A phenylalanine on a surface loop, next to an arginine, marks the binding site on this target, an anti-sigma B factor antagonist from Pseudonocardiaceae. The site also takes in a strand edge and an arginine-bearing helix.

Target sequence: MVRVSGAVDVLTAPRLRSALAVALEHLDGRPVVVDLAAVRFLGSPGLRALAESAEQASTKPGFQPLRVVVDSNRPVLRPIELTGYDAILALYHDIEDAVTGNALN

Starting minibinder, 64 residues: MSKFEKYIKKIKSYDLTKEEREELEFRVKLVESSDNPEEVVDDFMGRFLEYIALRGALKIDVNN

Predicted structure:
Amino acid sequence: MVRVSGAVDVLTAPRLRSALAVALEHLDGRPVVVDLAAVRFLGSPGLRALAESAEQASTKPGFQPLRVVVDSNRPVLRPIELTGYDAILALYHDIEDAVTGNALN
Amino acid sequence: MSKFEKYIKKIKSYDLTKEEREELEFRVKLVESSDNPEEVVDDFMGRFLEYIALRGALKIDVNN
């Protein structure tokens, strides 16, 4: 699981992208879970990092979609929804649902 | 002046980097394209104003 807090912007998004790439290579058939519930600001570089990581996950053998926990974090959820990236991410309201794979709206 | 216009004016009162100006343009377009702009203006513009003013640190914790 990759847990993120603070701001994801042009300076920090490369760290997020690298952490997700590492997680995608080292999970034994389990999906990667990204917890954004504590993120204060998700900038467009962060949105692109999530989208690119979701694309990478779709190319792995035994395809497992990238699971993203947003909880009630509207300033993170709304940009994902309005850009249409929710079509390529699996959004969850809490970590327990993301771990079990129960899909939520 | 609308809340949206007030946010834009206040954000522009800061000395923005090139990247921050691009982010402003991105968020302005998202608000303008929303079916209900008044519902999302705080989510997009207010949180961006906070970011500009405070500049939070990023922490990433990877668990296996």

That phenylalanine is the target's F41. The binder's second and third helices meet around it, while the binder's tail runs along the target's strand. All structures and binding effects here, however believable, are computed rather than measured. Mutations are always in the binder, and each variant is compared with its parent, the best design so far.

What does F44->E/R47->Q do to the starting design?

Prediction: Computed binding goes down. In the parent's third helix, F44 rests against target R78, P79 and L82, while R47 touches target P75 and hydrogen-bonds to the backbone of target R40. The variant cannot be placed reliably, so its contacts are unknown and neither mutation can be singled out.

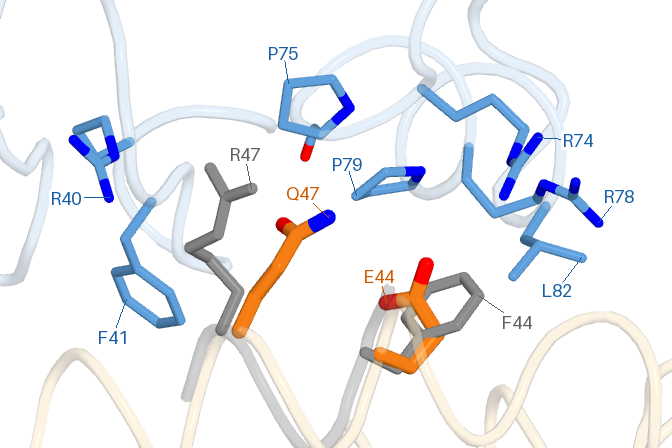
F44->E and R47->Q, with old side chains in gray, new ones in orange, and target residues including R40, P75 and L82 in blue. Only one of the repeated predictions is pictured each time, with dashes for its possible hydrogen bonds; the text goes by what most predictions agree on, which may be fewer bonds.

How does F44->V/I60->F fare?

Prediction: Predicted affinity is much higher, and this variant becomes the parent. The smaller V44 only grazes target R78 and L82. In the tail, I60 lies against target R15 and L16, whereas F60 reaches V4, V8, T12 and R15. Binder D43 also gains a salt bridge to target R78. The ring may fill its partly hydrophobic patch better, though either mutation could drive the gain.

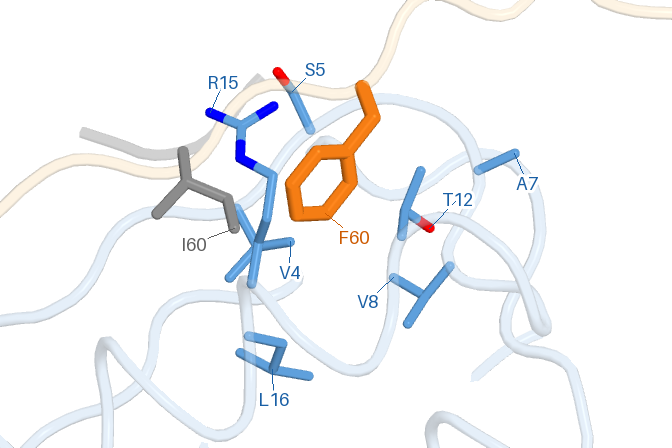
I60->F near target V4, V8, T12 and R15, with the old binder laid onto the new pose.

What follows from L58->F/N63->E?

Prediction: The pair is predicted to boost binding, and both mutations are kept. Binder F58 retains leucine's contacts with target A7 and R40, adds G6 and F41, and forms a backbone hydrogen bond with A7. Binder E63 keeps the parent's backbone pairing with target R3 and adds a salt bridge to it. Broader packing and complementary charge may both contribute.

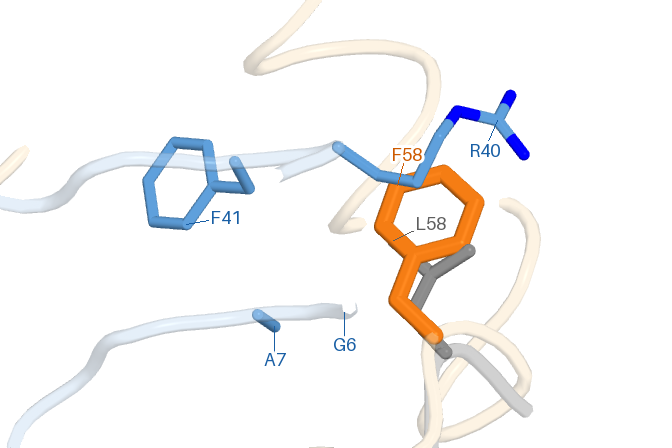
L58->F beside target G6, A7, R40 and F41.

What happens with F48->N/D61->Y?

Prediction: Computed binding goes down sharply. The parent's F48 sits against target F41, and its D61 pairs with the backbone of target S5. No dependable pose emerges for the variant. Losing an aromatic partner for F41 is a plausible cost, but the bulky tyrosine on the binder's strand could also matter.

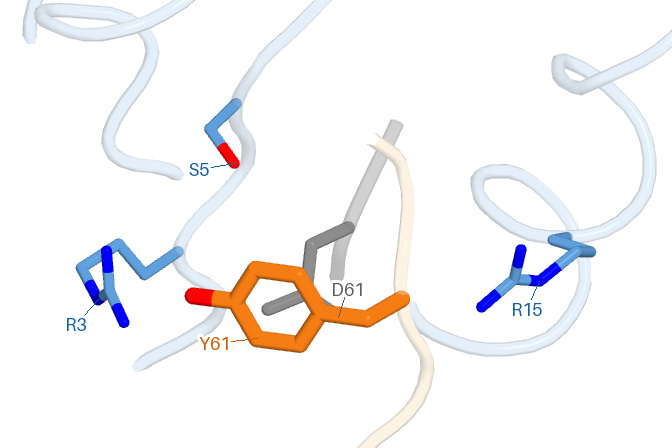
D61->Y near target R3, S5 and R15, with the variant laid onto the parent's pose.

And with F48->Q/Y51->H?

Prediction: Predicted affinity is lower. Both new side chains in the third helix still touch target F41, and H51 keeps tyrosine's hydrogen bond to target D9, although contact with A7 disappears. With so much preserved, a reasonable inference is that F41 prefers larger, less polar neighbours.

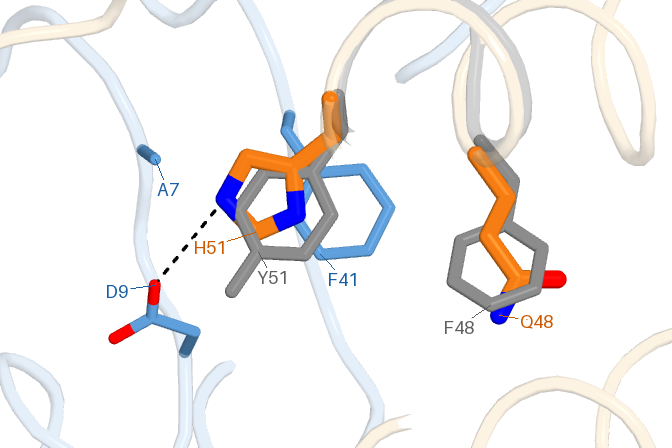
F48->Q and Y51->H with target A7, D9 and F41.

Where does V40->P/V62->I lead?

Prediction: Computed binding goes up, giving a new parent. On the binder's strand, V62 meets only target A19, while I62 also reaches V2, V4, R15 and L16, suggesting that the extra carbon fills a largely hydrophobic space. Binder P40 keeps valine's contact with target L82 but leaves R78, and neighbouring E39 gains salt bridges to target R74 and R78. The two contributions cannot be separated.

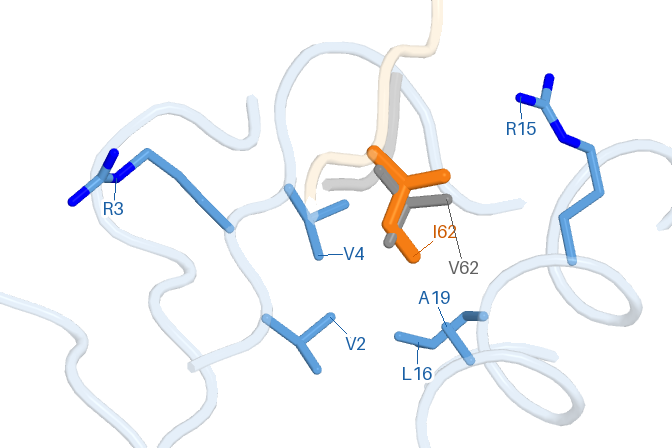
V62->I among target V2, V4, R15, L16 and A19.

What is the effect of R47->D/F60->L?

Prediction: This combination is predicted to diminish binding greatly. Aspartate removes a positive charge close to target R40, which might seem helpful, but it loses the hydrogen bond to that residue's backbone and touches only P75. Binder E39 and D43 lose their salt bridges to target R74. In the tail, L60 falls short of target V4 and V8, so both regions may pay a price.

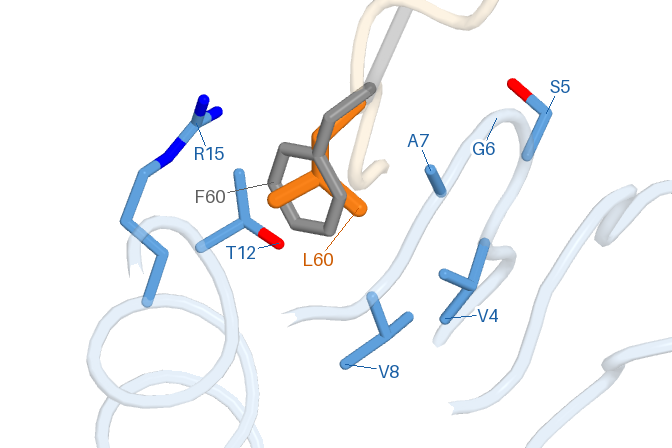
F60->L near target V4, V8, T12 and R15.

How does E23->Y/E39->W compare with the parent?

Prediction: Its predicted affinity is far lower. The parent's E23, in the second helix, hydrogen-bonds to the backbone and side chain of target S44, while E39 pairs with target R74 and R78. The variant's placement is uncertain, but large neutral rings seem poor substitutes for these carboxylates.

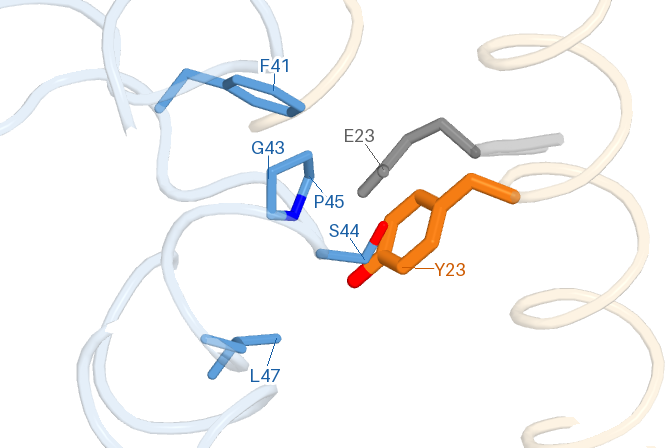
E23->Y near target F41, G43 and S44, with the variant laid onto the parent's pose.

What comes of D43->E/R47->Y?

Prediction: Computed binding drops steeply. Binder E43 keeps the salt bridge to target R74 and adds one to R78, but E39 loses its own to R74. Binder Y47 lies against target R74 and P75, giving up arginine's bond to the R40 backbone. A new salt bridge, it appears, need not offset losses nearby.

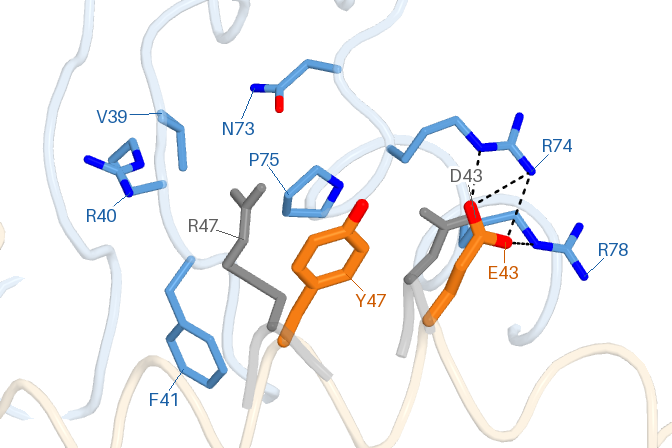
D43->E and R47->Y with target R40, R74, P75 and R78.

What about E23->D/F58->L?

Prediction: Predicted affinity is much lower. There is no trustworthy pose to inspect. Aspartate keeps the charge but may be too short to reach target S44, and leucine undoes the mutation that brought contacts with target G6 and F41. Either could account for the decline.

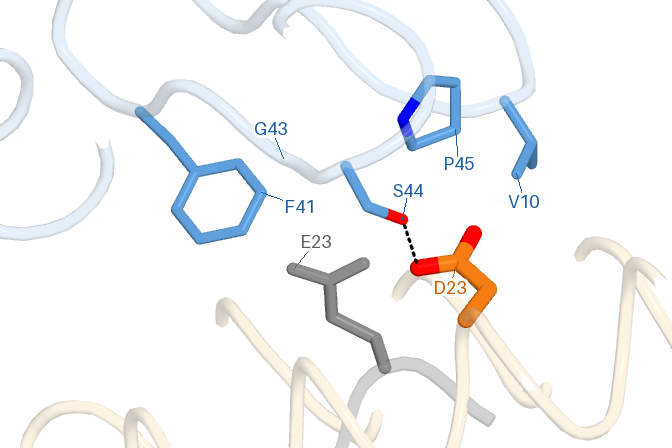
E23->D beside target F41, G43 and S44.

How does binding respond to R47->E/N64->D?

Prediction: Computed binding goes down by a wide margin. Binder E47 trades the bond to target R40 for one to the L42 backbone and contacts F41, P75 and V76. Meanwhile, binder E39 and D43 lose their salt bridges to target R74. The binder's terminal residue only brushes the target in either form, which points tentatively to position 47.

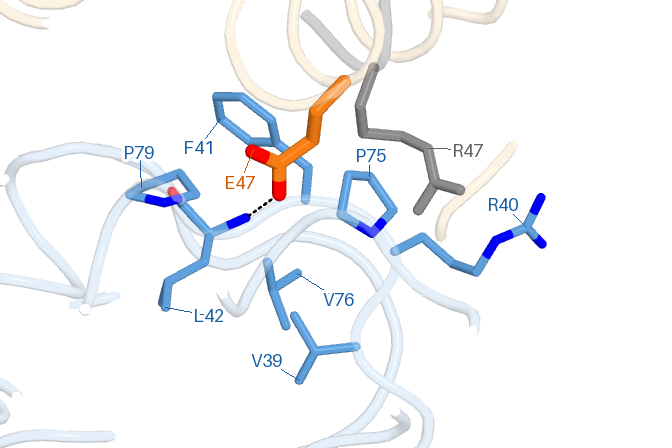
R47->E among target R40, F41, L42, P75 and V76.

What does F26->T/I62->R bring?

Prediction: It is predicted to diminish binding severely. The parent's F26, in the second helix, covers target S44, L47 and T83, and its I62 nestles between the target's strand and helix. The variant has no reliable placement. Shrinking one hydrophobic side chain and making the other charged probably suits neither patch.

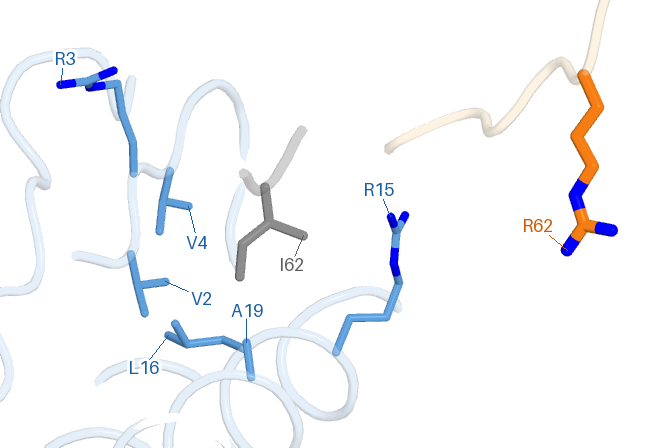
I62->R near target V2, V4, R15 and L16, with the variant laid onto the parent's pose.

How does D43->F/Y51->M turn out?

Prediction: Predicted affinity falls far below the parent's. Binder F43 touches target N73, R74 and R78 but cannot form aspartate's salt bridge. Binder M51 keeps target F41 while losing A7 and the hydrogen bond to D9. The unchanged binder R47 also lets go of target R40. Nonpolar contact seems an inadequate replacement for these polar links.

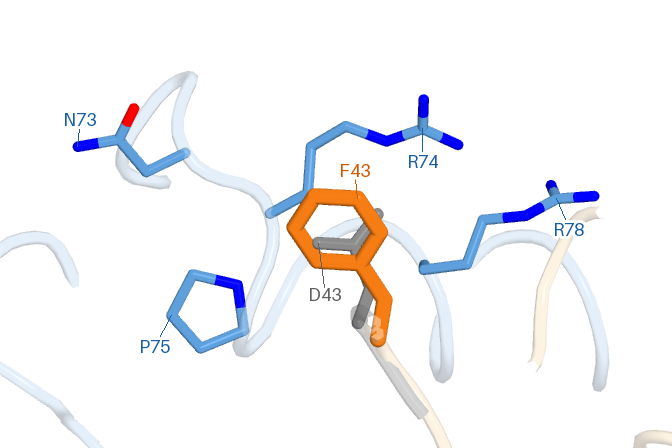
D43->F beside target N73, R74 and R78.

What results from E19->Q/R47->M?

Prediction: Computed binding goes down markedly. Binder position 19 touches target V10 before and after. Binder M47 settles against target F41, P75 and V76, but its side chain cannot donate a hydrogen bond to the R40 backbone. That may contribute, along with binder F26 losing target T83 and binder F58 losing F41.

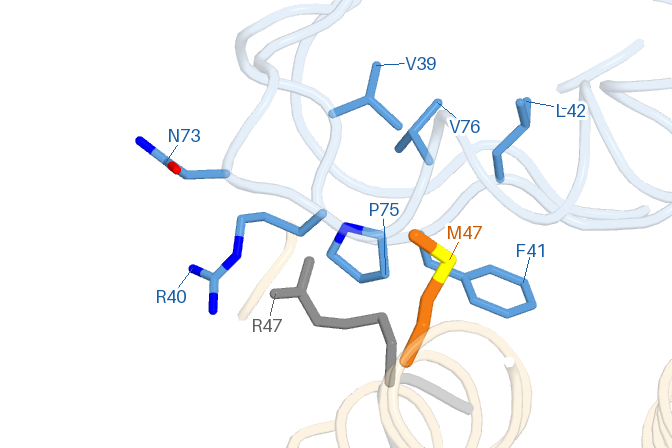
R47->M with target R40, F41, P75 and V76.

Which way does D43->S/K59->Y move binding?

Prediction: The pair is predicted to diminish binding strongly. Binder position 59 is only at the fringe of the interface, as lysine or tyrosine. Binder S43 keeps target R78 but loses the salt bridge to R74, as does binder E39, and binder R47 parts from target R40. The aspartate may help organize this cluster of charges.

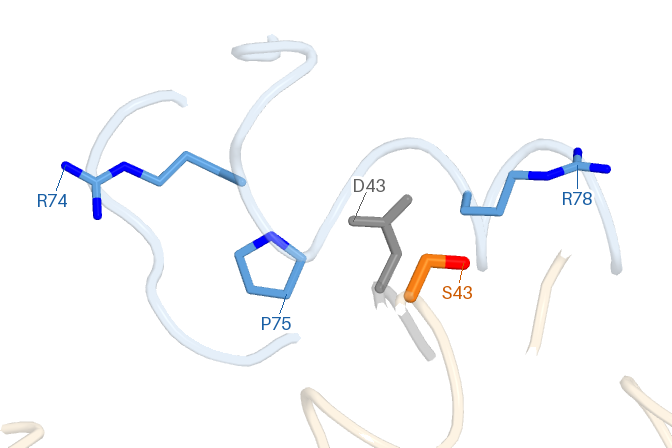
D43->S near target R74, P75 and R78.

What is the outcome of E19->L/Y51->N?

Prediction: Predicted affinity is far lower. Binder L19 still meets target V10. Binder N51 preserves the hydrogen bond to target D9 but none of tyrosine's packing against A7, D9 and F41, and binder F58 loses its backbone bond to A7. This suggests that a hydrogen bond alone does not replace the ring.

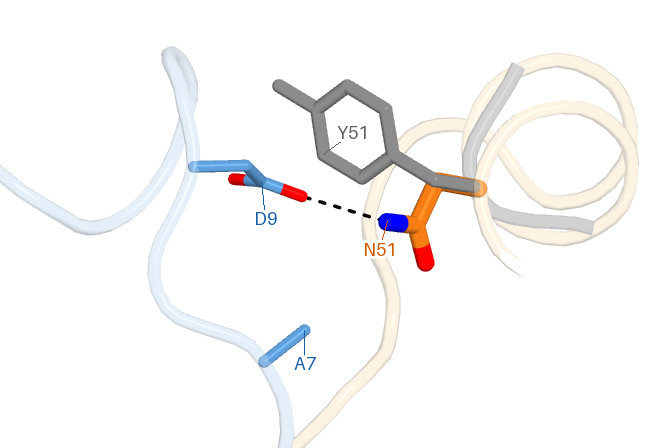
Y51->N near target A7 and D9, with the old binder laid onto the new pose.

How does R47->M/I62->V perform?

Prediction: Computed binding goes down. Binder M47 contacts target R40, F41 and P75 without the backbone hydrogen bond, and V62 retreats to target A19 alone. Both are plausible costs. The contacts do not clearly explain why the decline is milder than with E19->Q/R47->M.

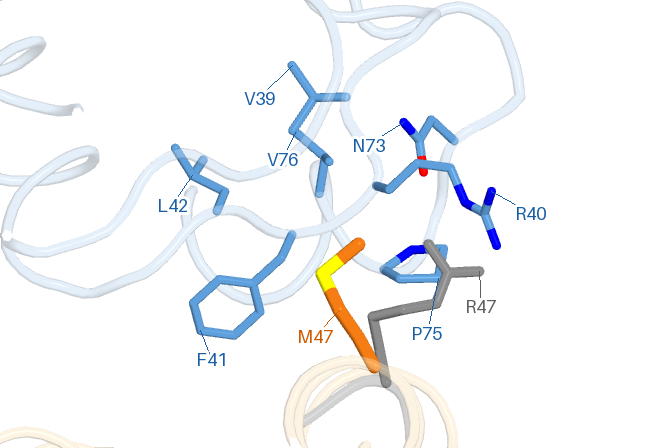
R47->M beside target R40, F41 and P75.

What does L30->F/E63->M do?

Prediction: Predicted affinity is much lower. The parent's L30 fits against target P79, L82 and T83, and its E63 forms a salt bridge with target R3. Methionine cannot make that bridge, and phenylalanine may crowd the target's helix, but without a dependable pose the cause stays open.

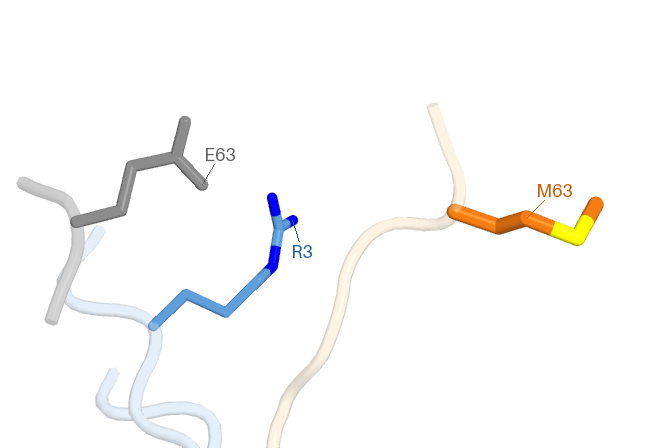
E63->M near target R3, with the variant laid onto the parent's pose.

The best design overall carries V40->P/F44->V/L58->F/I60->F/V62->I/N63->E, and its predicted affinity is far higher than that of the start, with a confidently modelled interface.

Final sequence: MSKFEKYIKKIKSYDLTKEEREELEFRVKLVESSDNPEEPVDDVMGRFLEYIALRGAFKFDIEN

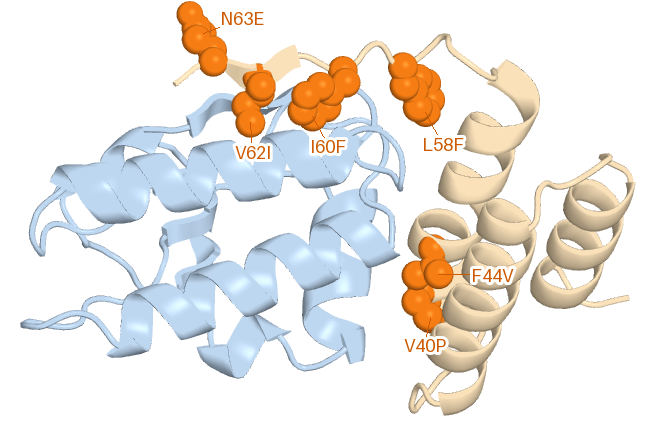
The whole final complex, with the target in pale blue, the binder in pale orange, and side chains that differ from the start as orange spheres.

Because mutations come in pairs, preferences at single positions are inferences. The predictions favor a tail that pairs with the target's strand and offers substantial hydrophobic side chains: F58 by target A7 and F41, F60 by target V4 and V8, and I62 by target V2, V4 and L16, with acidic E63 facing target R3. In the binder's helices, they favor aromatic F48 and Y51 against target F41, with the tyrosine also bonding to D9, and hydrophobic F26 and L30 near target T83.

Among polar residues, the predictions favor binder E23 reaching target S44, acidic E39 and D43 facing target R74 and R78, and R47 bonding to the backbone of target R40 despite their like charges. They argue against replacing that arginine on charge alone, exchanging those acids for neutral side chains, or making the hydrophobic residues in the tail and around target F41 smaller or more polar.